Interviewer: We start with an antibody Fv against a DUF7793 domain-containing protein from Sorangium cellulosum.

The target: MENSTAVTFSSGRVWLDDANGIVRVEFAPGTHQTLDVAREVIAGINSVIGGLRRPVLVDLTHVKVIERDARSFYGSPEATASWPAVAMLADSPLSTTIANIWLAVFSAIHGKRAKPYKIFSDEAAAVEWLKGFRS

The starting design: VH: EVQLLESGGGLVQPGGSLRLSCAASGLTINSPGMTWVRQAPGKGLEWVSGIIGKDDVTYYADSVKGRFTISRDNSKNTLYLQMNSLRAEDTAVYYCAKNEEDSQYFKYWGQGTLVTVSS VL: DIQMTQSPSSLSASVGDRVTITCRSSQGINKYLAWYQQKPEKAPQSLIYAASTLQSGVPSRFSGSGSGTDFTLTISNLQPEDFATYYCQQYLQNPITFGGGTKVEIK

In silico complex, binder last:
């Protein structure tokens, strides 16, 4: 049965975690982050937040590759407008490398002082950090 | 046997430029990524710059952003660090370092090349 | 940035001693922590990665433990070649950061 608060697409899903007041993003195993995938992710986030800004938890543990176009799109004003902070989950050398690539993109575009982006290997710690950004 | 050999260090005046090289043997440098770490005389280790990932994503310490550029030439199996607008605080031994995997701890280190920035 | 704090900054010990060096991170880094040994005028050498995994060729008298924010390097039965400076390093999140170092000196 489809969850009315979740958006599912071929490469993953996005949903509102009401209990914690955050948006969650997960990917199908082995996902290549193309521009099309990135657009689906942002559309999904915008659909579940209902015009509000909400912190986002992104699970990168299943992502294998992030393409240059996708990296640029995630750093764009269009993509970043809807959240005050992002936590990235990484649990392996590969997913840690992917997470640091995203961090480099965000840091280059948004500057160090707006450090609303962090990498976590512990989901509970990520959720607690994100709760500080709820409005 | 993996060996990393730095070169290009020397004495330079403030505002000057140097290009460091790190020649690798026993493996290719195009994957996994490579890093420059420096150590000022009598001080600890400081990460300077690195390349990771398939698309050569570059990182820089805040202290060198805009002045240093990391690059590599796969045909020569060599990593470079172009250092511009050098300052006295850039004086250090510069090491190149590498792992066999994508992890950013460093199994292999070169012997270092000394950069001295002084009037 | 993730700050790494080592203690002590220096210690004196005798051959045969057990020494303990601690490293604390400013945020949780799971087990993404490495230890290095550096002798005067030499390059650092990798000792431990993933908090507790010995690098190949490293004697078993070296051990690492910890996860999260608190980490320990232990040298049992200290040998003359172990008098050096030791550094911890986190590799969860860029920028890569090192501890300030712990110099182990002969008593």
């Amino acid at each position: 049965m489809e969850n009315s608060t979740a958006v599912t697409f071929s490469s993953g899903r996005v949903w509102l975690d009401d209990a914690n007041g955050i948006v969650r993003v997960e990917f199908a195993p082995g996902t290549h982050q193309t521009l099309d995938v990135a657009r689906e992710v942002i559309a999904g986030i915008n659909s579940v937040i209902g015009g509000l800004r909400r912190p986002v938890l992104v699970d990168l543990t299943h992502v294998k590759v992030i393409e240059r176009d996708a990296r640029s799109f995630y750093g764009s004003p269009e993509a970043t407008a809807s959240w005050p902070a992002v936590a990235m989950l990484a649990d392996s050398p590969l997913s840690t490398t992917i997470a640091n690539i995203w961090l480099a993109v965000f840091s280059a575009i948004h500057g160090k002082r707006a450090k609303p982006y962090k990498i976590f290997s512990d989901e509970a710690a990520a959720v607690e950090w994100l709760k500080g950004f709820r409005s | 046997e993996v060996q990393l050999l730095e070169s290009g260090g020397g004495l330079v005046q403030p505002g000057g430029s140097l290009r460091l090289s790190c020649a690798a043997s026993g493996l290719t440098i195009n994957s996994p990524g490579m890093t420059w770490v420096r150590q000022a005389p009598g001080k600890g280790l400081e990460w300077v710059s690195g390349i990771i990932g398939k698309d050569d994503v570059t990182y820089y310490a805040d202290s060198v952003k805009g002045r240093f550029t990391i690059s590599r030439d796969n045909s020569k199996n060599t990593l470079y660090l172009q250092m511009n607008s050098l300052r006295a605080e850039d004086t250090a031994v510069y090491y190149c370092a590498k792992n066999e995997e994508d992890s950013q701890y460093f199994k292999y280190w070169g012997q270092g090349t000394l950069v001295t920035v002084s009037s | 940035d993730i700050q790494m704090t080592q203690s002590p900054s220096s210690l004196s010990a005798s051959v045969g001693d057990r020494v303990t060096i601690t490293c604390r991170s400013s945020q949780g880094i799971n087990k993404y922590l490495a230890w290095y040994q550096q002798k005067p005028e030499k390059a650092p050498q990798s000792l431990i990665y993933a908090a507790s995994t010995l690098q190949s060729g490293v004697p078993s008298r070296f051990s690492g433990s910890g996860s999260g924010t608190d980490f320990t390097l232990t040298i049992s039965n200290l040998q003359p070649e172990d008098f050096a400076t030791y550094y911890c390093q986190q590799y969860l999140q860029n920028p890569i950061t090192f501890g300030g170092g712990t110099k182990v000196e002969i008593k």

How does it sit?

Designer: Every structure and binding effect here is computed, not measured. Numbering is sequential along each chain, with H: for heavy, L: for light and no prefix for the target. H:Ile52, H:Val57 and H:Tyr59 gather around the target helix carrying Asn100 and Ile101, and H:Asp55 pairs with Arg71. CDR-L3 bridges that helix and the strand holding Ile119, while CDR-L1 meets the loops at Ser92 and Ser121. This design is the parent until a mutant improves on it.

Interviewer: What does L:leucine 92 to proline do?

Designer: It makes binding less likely, by the model. The leucine lies against Ile119 and hydrogen-bonds to Asn100 through its backbone. The mutant has no reliable placement, perhaps because proline constrains that backbone.

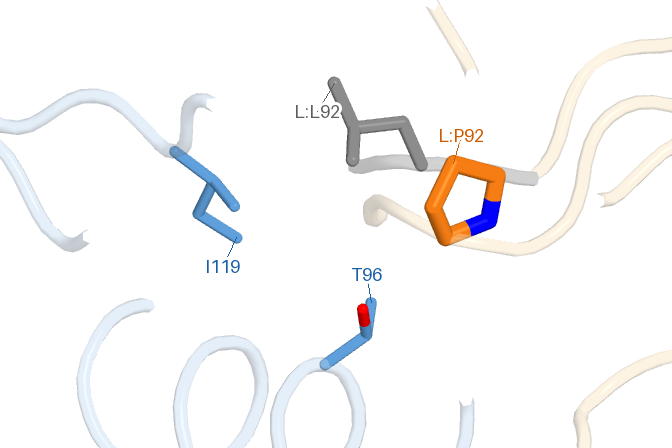
L:leucine 92 to proline near Thr96 and Ile119, with the old side chain gray, the new one orange and target residues blue. In every panel, a dashed line is a polar contact in that particular model; the discussion ignores those that don't recur across predictions.

Interviewer: And H:isoleucine 52 to arginine, in CDR-H2?

Designer: The model rates this less likely to bind and cannot settle on a pose. The isoleucine rests against Ile101, a greasy contact that probably suits a long, charged side chain poorly.

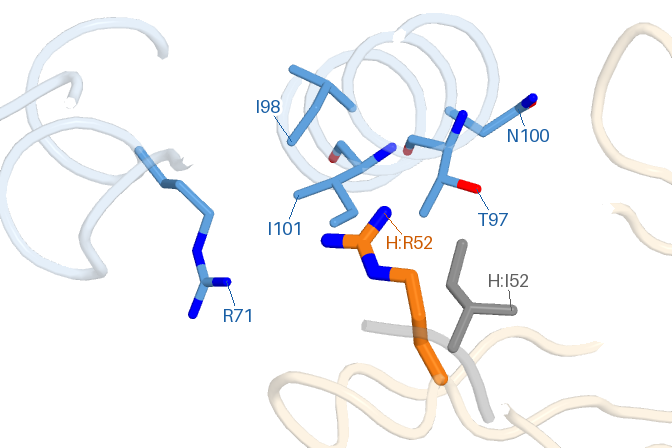
H:isoleucine 52 to arginine, overlaid on the parent's pose near Arg71, Thr97 and Ile101.

Interviewer: How about H:aspartate 102 to serine, in CDR-H3?

Designer: Less likely to bind, by the model, with an uncertain placement. The aspartate hydrogen-bonds to Thr97 through its backbone, which serine could also do, so the contacts leave this unexplained.

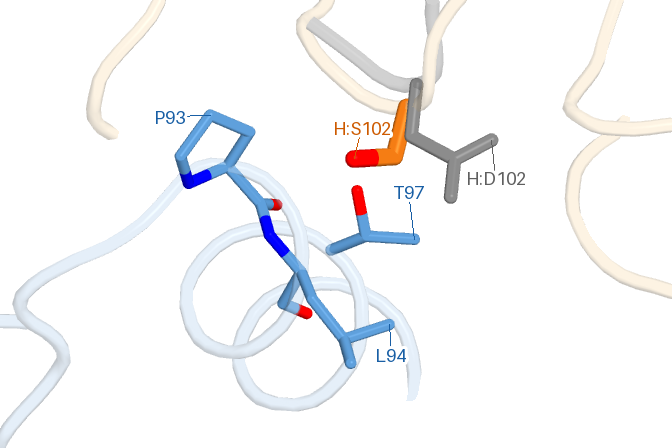
H:aspartate 102 to serine near Pro93, Leu94 and Thr97.

Interviewer: Next door, H:serine 103 to aspartate?

Designer: Predicted binding becomes less likely, and no clear pose emerges. The serine only grazes Pro93, which offers nothing to offset a negative charge.

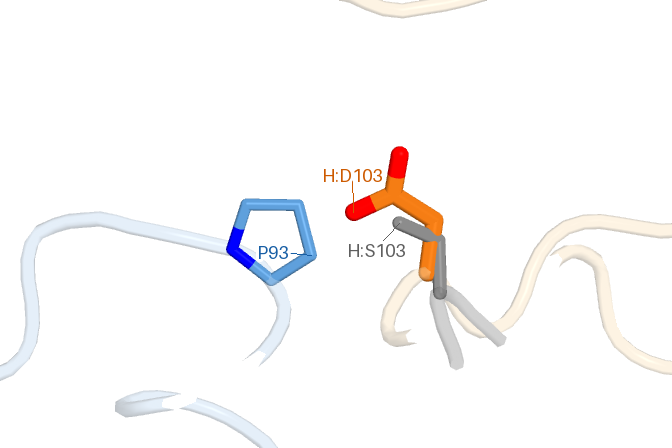
H:serine 103 to aspartate, overlaid on the parent's pose beside Pro93.

Interviewer: What about L:glutamine 27 to glutamate with L:leucine 92 to phenylalanine?

Designer: That mutant is far more likely to bind, by the model, and becomes the parent. The glutamine hardly reaches Lys118, whereas glutamate forms a salt bridge with it. L:Phe92 keeps the backbone bond to Asn100 and spreads from Ile119 onto Phe120 and Ser121. L:Tyr32 also gains contact with Pro93. Charge pairing and broader packing are both plausible contributors, but they arrive together.

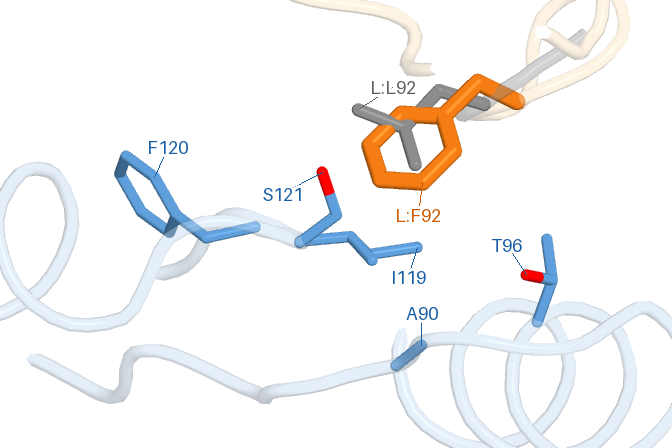
L:leucine 92 to phenylalanine near Ile119, Phe120 and Ser121.

Interviewer: And H:proline 32 to phenylalanine?

Designer: The model finds it about as likely to bind, so the parent stays. Neither residue makes lasting contact with the target from this spot in CDR-H1.

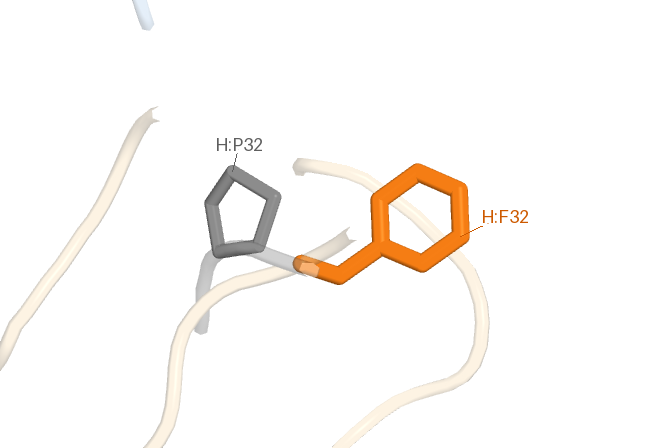
H:proline 32 to phenylalanine, with no target residue close enough to draw.

Interviewer: What happens with L:glutamate 27 to tyrosine?

Designer: It is less likely to bind, by the model. Tyrosine leans on Lys118 and hydrogen-bonds to the backbone of Ile119, but the salt bridge is gone. Those new contacts apparently fail to make up for the exchange.

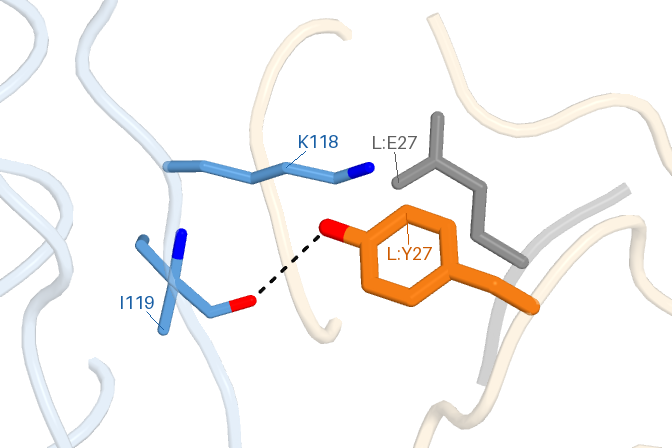
L:glutamate 27 to tyrosine beside Lys118 and Ile119.

Interviewer: Suppose we combine H:aspartate 55 to glutamate and L:glutamate 27 to glutamine?

Designer: The predicted chance of binding is essentially unchanged, and the parent stands. The longer acid keeps the salt bridge to Arg71 and shifts its packing from Arg68 to Arg71. The glutamine gives up the Lys118 bridge. Either that bridge matters little or the two mutations offset each other.

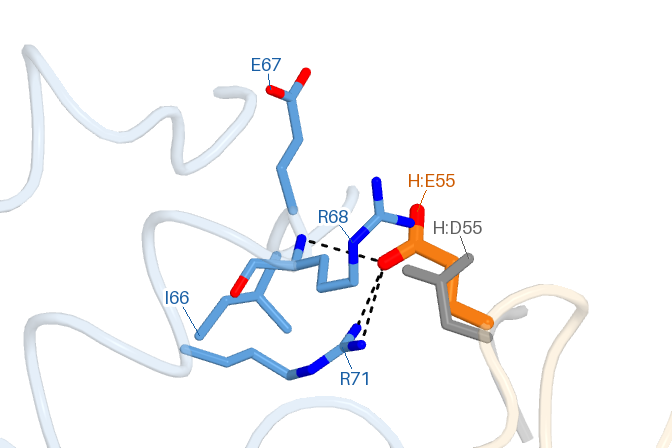
H:aspartate 55 to glutamate near Arg68 and Arg71.

Interviewer: Back in CDR-L3, L:asparagine 94 to aspartate?

Designer: By the model, binding is far less likely. The asparagine sits against Asn100 and bonds to it through its backbone, while the mutant has no dependable pose. Since the shape hardly changes, I suspect the cost of burying a charge.

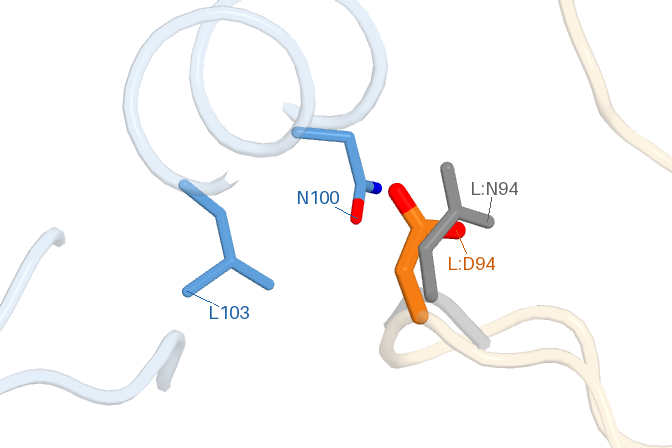
L:asparagine 94 to aspartate, overlaid on the parent's pose near Asn100 and Leu103.

Interviewer: What of H:valine 57 to isoleucine plus H:serine 103 to glutamate?

Designer: Together they are far less likely to bind, by the model, and the placement becomes uncertain. The valine touches Arg71 and Ile101, where extra bulk might crowd. The glutamate again puts an acid by Pro93, echoing the aspartate there, but neither mutation can be singled out.

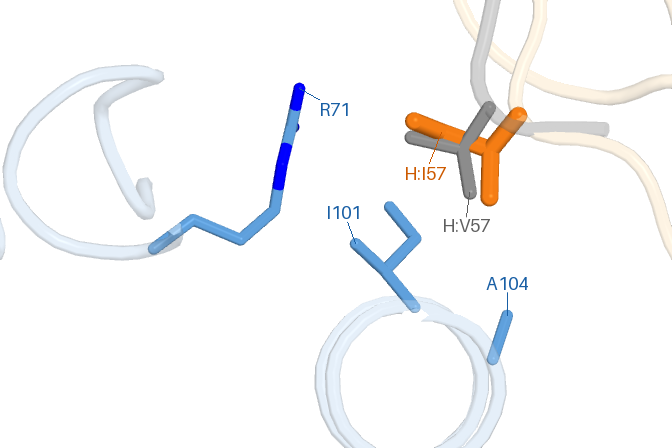
H:valine 57 to isoleucine near Arg71, Ile101 and Ala104.

Interviewer: And L:asparagine 30 to serine with L:asparagine 94 to leucine?

Designer: The model makes this more likely to bind, so both carry forward. L:Ser30 only brushes Ser121, losing the asparagine's hydrogen bond. L:Leu94 retains the packing and backbone bond with Asn100. Elsewhere, H:Tyr59 gains Ser107 and H:Val57 loses Ile101. Leucine may suit a spot near Leu103 and Ala104, though the contacts show no obvious gain and the credit cannot be divided.

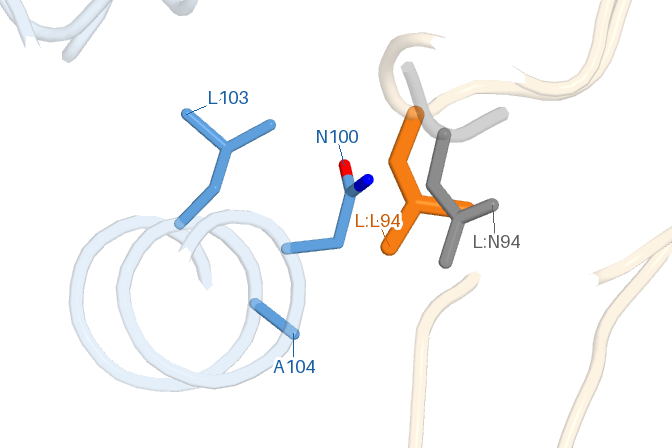
L:asparagine 94 to leucine near Asn100, Leu103 and Ala104.

Interviewer: How does L:tyrosine 32 to phenylalanine fare?

Designer: It is more likely to bind, by the model, and is the new parent. Removing the hydroxyl costs a hydrogen bond to the Ser92 backbone, but the ring now covers Asp91 and Thr96 as well as Ser92 and Pro93. A closer fit seems to outweigh the lost bond. Meanwhile L:Asp1 gains a salt bridge to Lys112, and H:Tyr59 leaves Ser107.

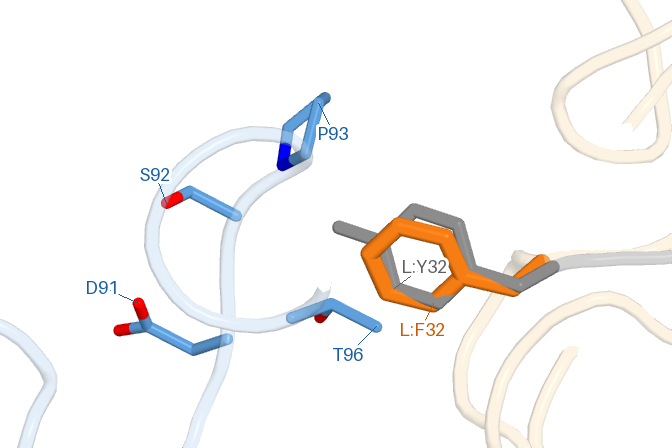
L:tyrosine 32 to phenylalanine near Asp91, Ser92, Pro93 and Thr96.

Interviewer: Then L:phenylalanine 32 to leucine with L:phenylalanine 92 to asparagine?

Designer: Far less likely to bind, the model says, with no trustworthy pose. The parent's rings cover the region around Pro93 and the stretch from Ile119 to Ser121. Smaller replacements, one polar, presumably leave these poorly filled, though their separate costs are unknown.

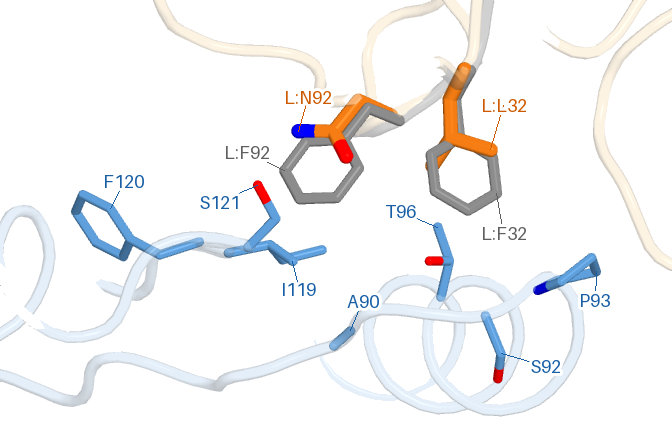
L:phenylalanine 32 to leucine and L:phenylalanine 92 to asparagine, overlaid on the parent's pose near Pro93, Thr96, Ile119 and Phe120.

Interviewer: What about H:tyrosine 59 to phenylalanine and L:glutamate 27 to tryptophan?

Designer: This pair makes binding far less likely, by the model. H:Phe59 keeps Ala104 and adds Ile101. The tryptophan trades the salt bridge for packing with Lys118 and Phe120 and a bond to the Ile119 backbone, while H:Asp102 loses Thr97. This resembles the tyrosine result at L:27, but losing the H:Tyr59 hydroxyl could also contribute.

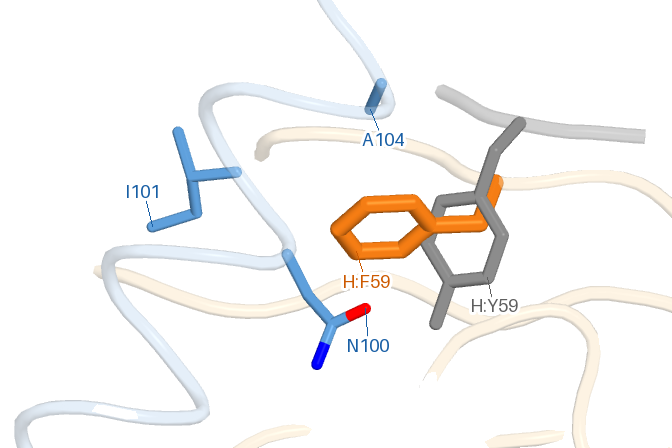
H:tyrosine 59 to phenylalanine near Asn100, Ile101 and Ala104.

Interviewer: And L:leucine 94 to serine?

Designer: The mutant is far less likely to bind, by the model. Serine keeps the backbone bond to Asn100 and swaps packing for a side-chain hydrogen bond. H:Tyr59 gains bonds to the backbones of Asn100 and Ile101, and H:Asp102 loses Thr97. The extra hydrogen bonds apparently cannot replace leucine's nonpolar bulk.

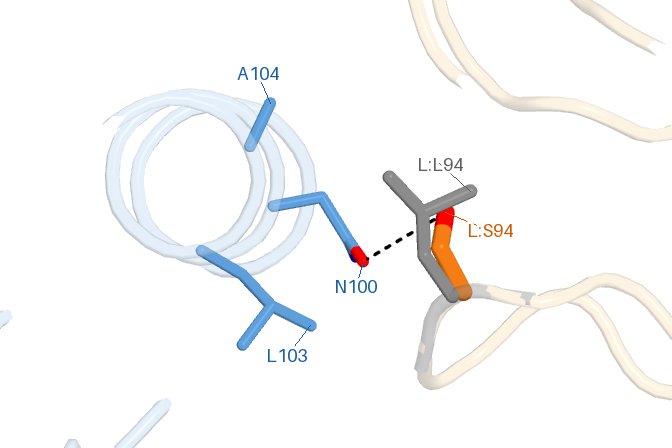
L:leucine 94 to serine near Asn100, Leu103 and Ala104.

Interviewer: Which design comes out best?

Designer: The one with L:Glu27, L:Ser30, L:Phe32, L:Phe92 and L:Leu94 and an unchanged heavy chain. By the model, it is far more likely to bind than the start, and its interface is confidently predicted.

Its sequence: VH: EVQLLESGGGLVQPGGSLRLSCAASGLTINSPGMTWVRQAPGKGLEWVSGIIGKDDVTYYADSVKGRFTISRDNSKNTLYLQMNSLRAEDTAVYYCAKNEEDSQYFKYWGQGTLVTVSS VL: DIQMTQSPSSLSASVGDRVTITCRSSEGISKFLAWYQQKPEKAPQSLIYAASTLQSGVPSRFSGSGSGTDFTLTISNLQPEDFATYYCQQYFQLPITFGGGTKVEIK

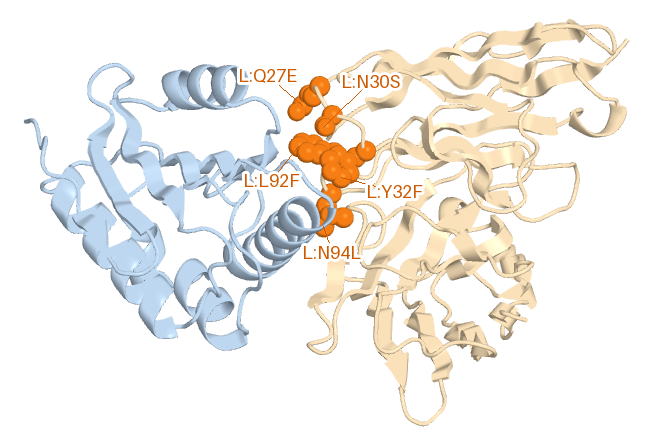
The final complex, with the target pale blue, the binder pale orange and side chains that differ from the start as orange spheres.

Interviewer: So what does this target want from a binder?

Designer: The predictions favor nonpolar packing from the light chain: phenylalanine at L:32 over Pro93 and Thr96, phenylalanine at L:92 along Ile119 to Ser121, and leucine at L:94 against Asn100. Backbone bonds from L:92 and L:94 to Asn100 persist, as does the bond from L:Gln93 to Ile119. On the heavy chain, they favor keeping H:Ile52 on Ile101, H:Tyr59 on Ala104 and H:Asp102 by Thr97.

Acids fit where they meet positive charges, at H:55 opposite Arg71 and L:27 opposite Lys118, though the latter bridge may be dispensable. The predictions argue against aspartate or serine at L:94, acids at H:103, arginine at H:52, proline at L:92, aromatics at L:27 and shrinking both phenylalanines together. On this surface, close nonpolar fit appears to count for more than added hydrogen bonds.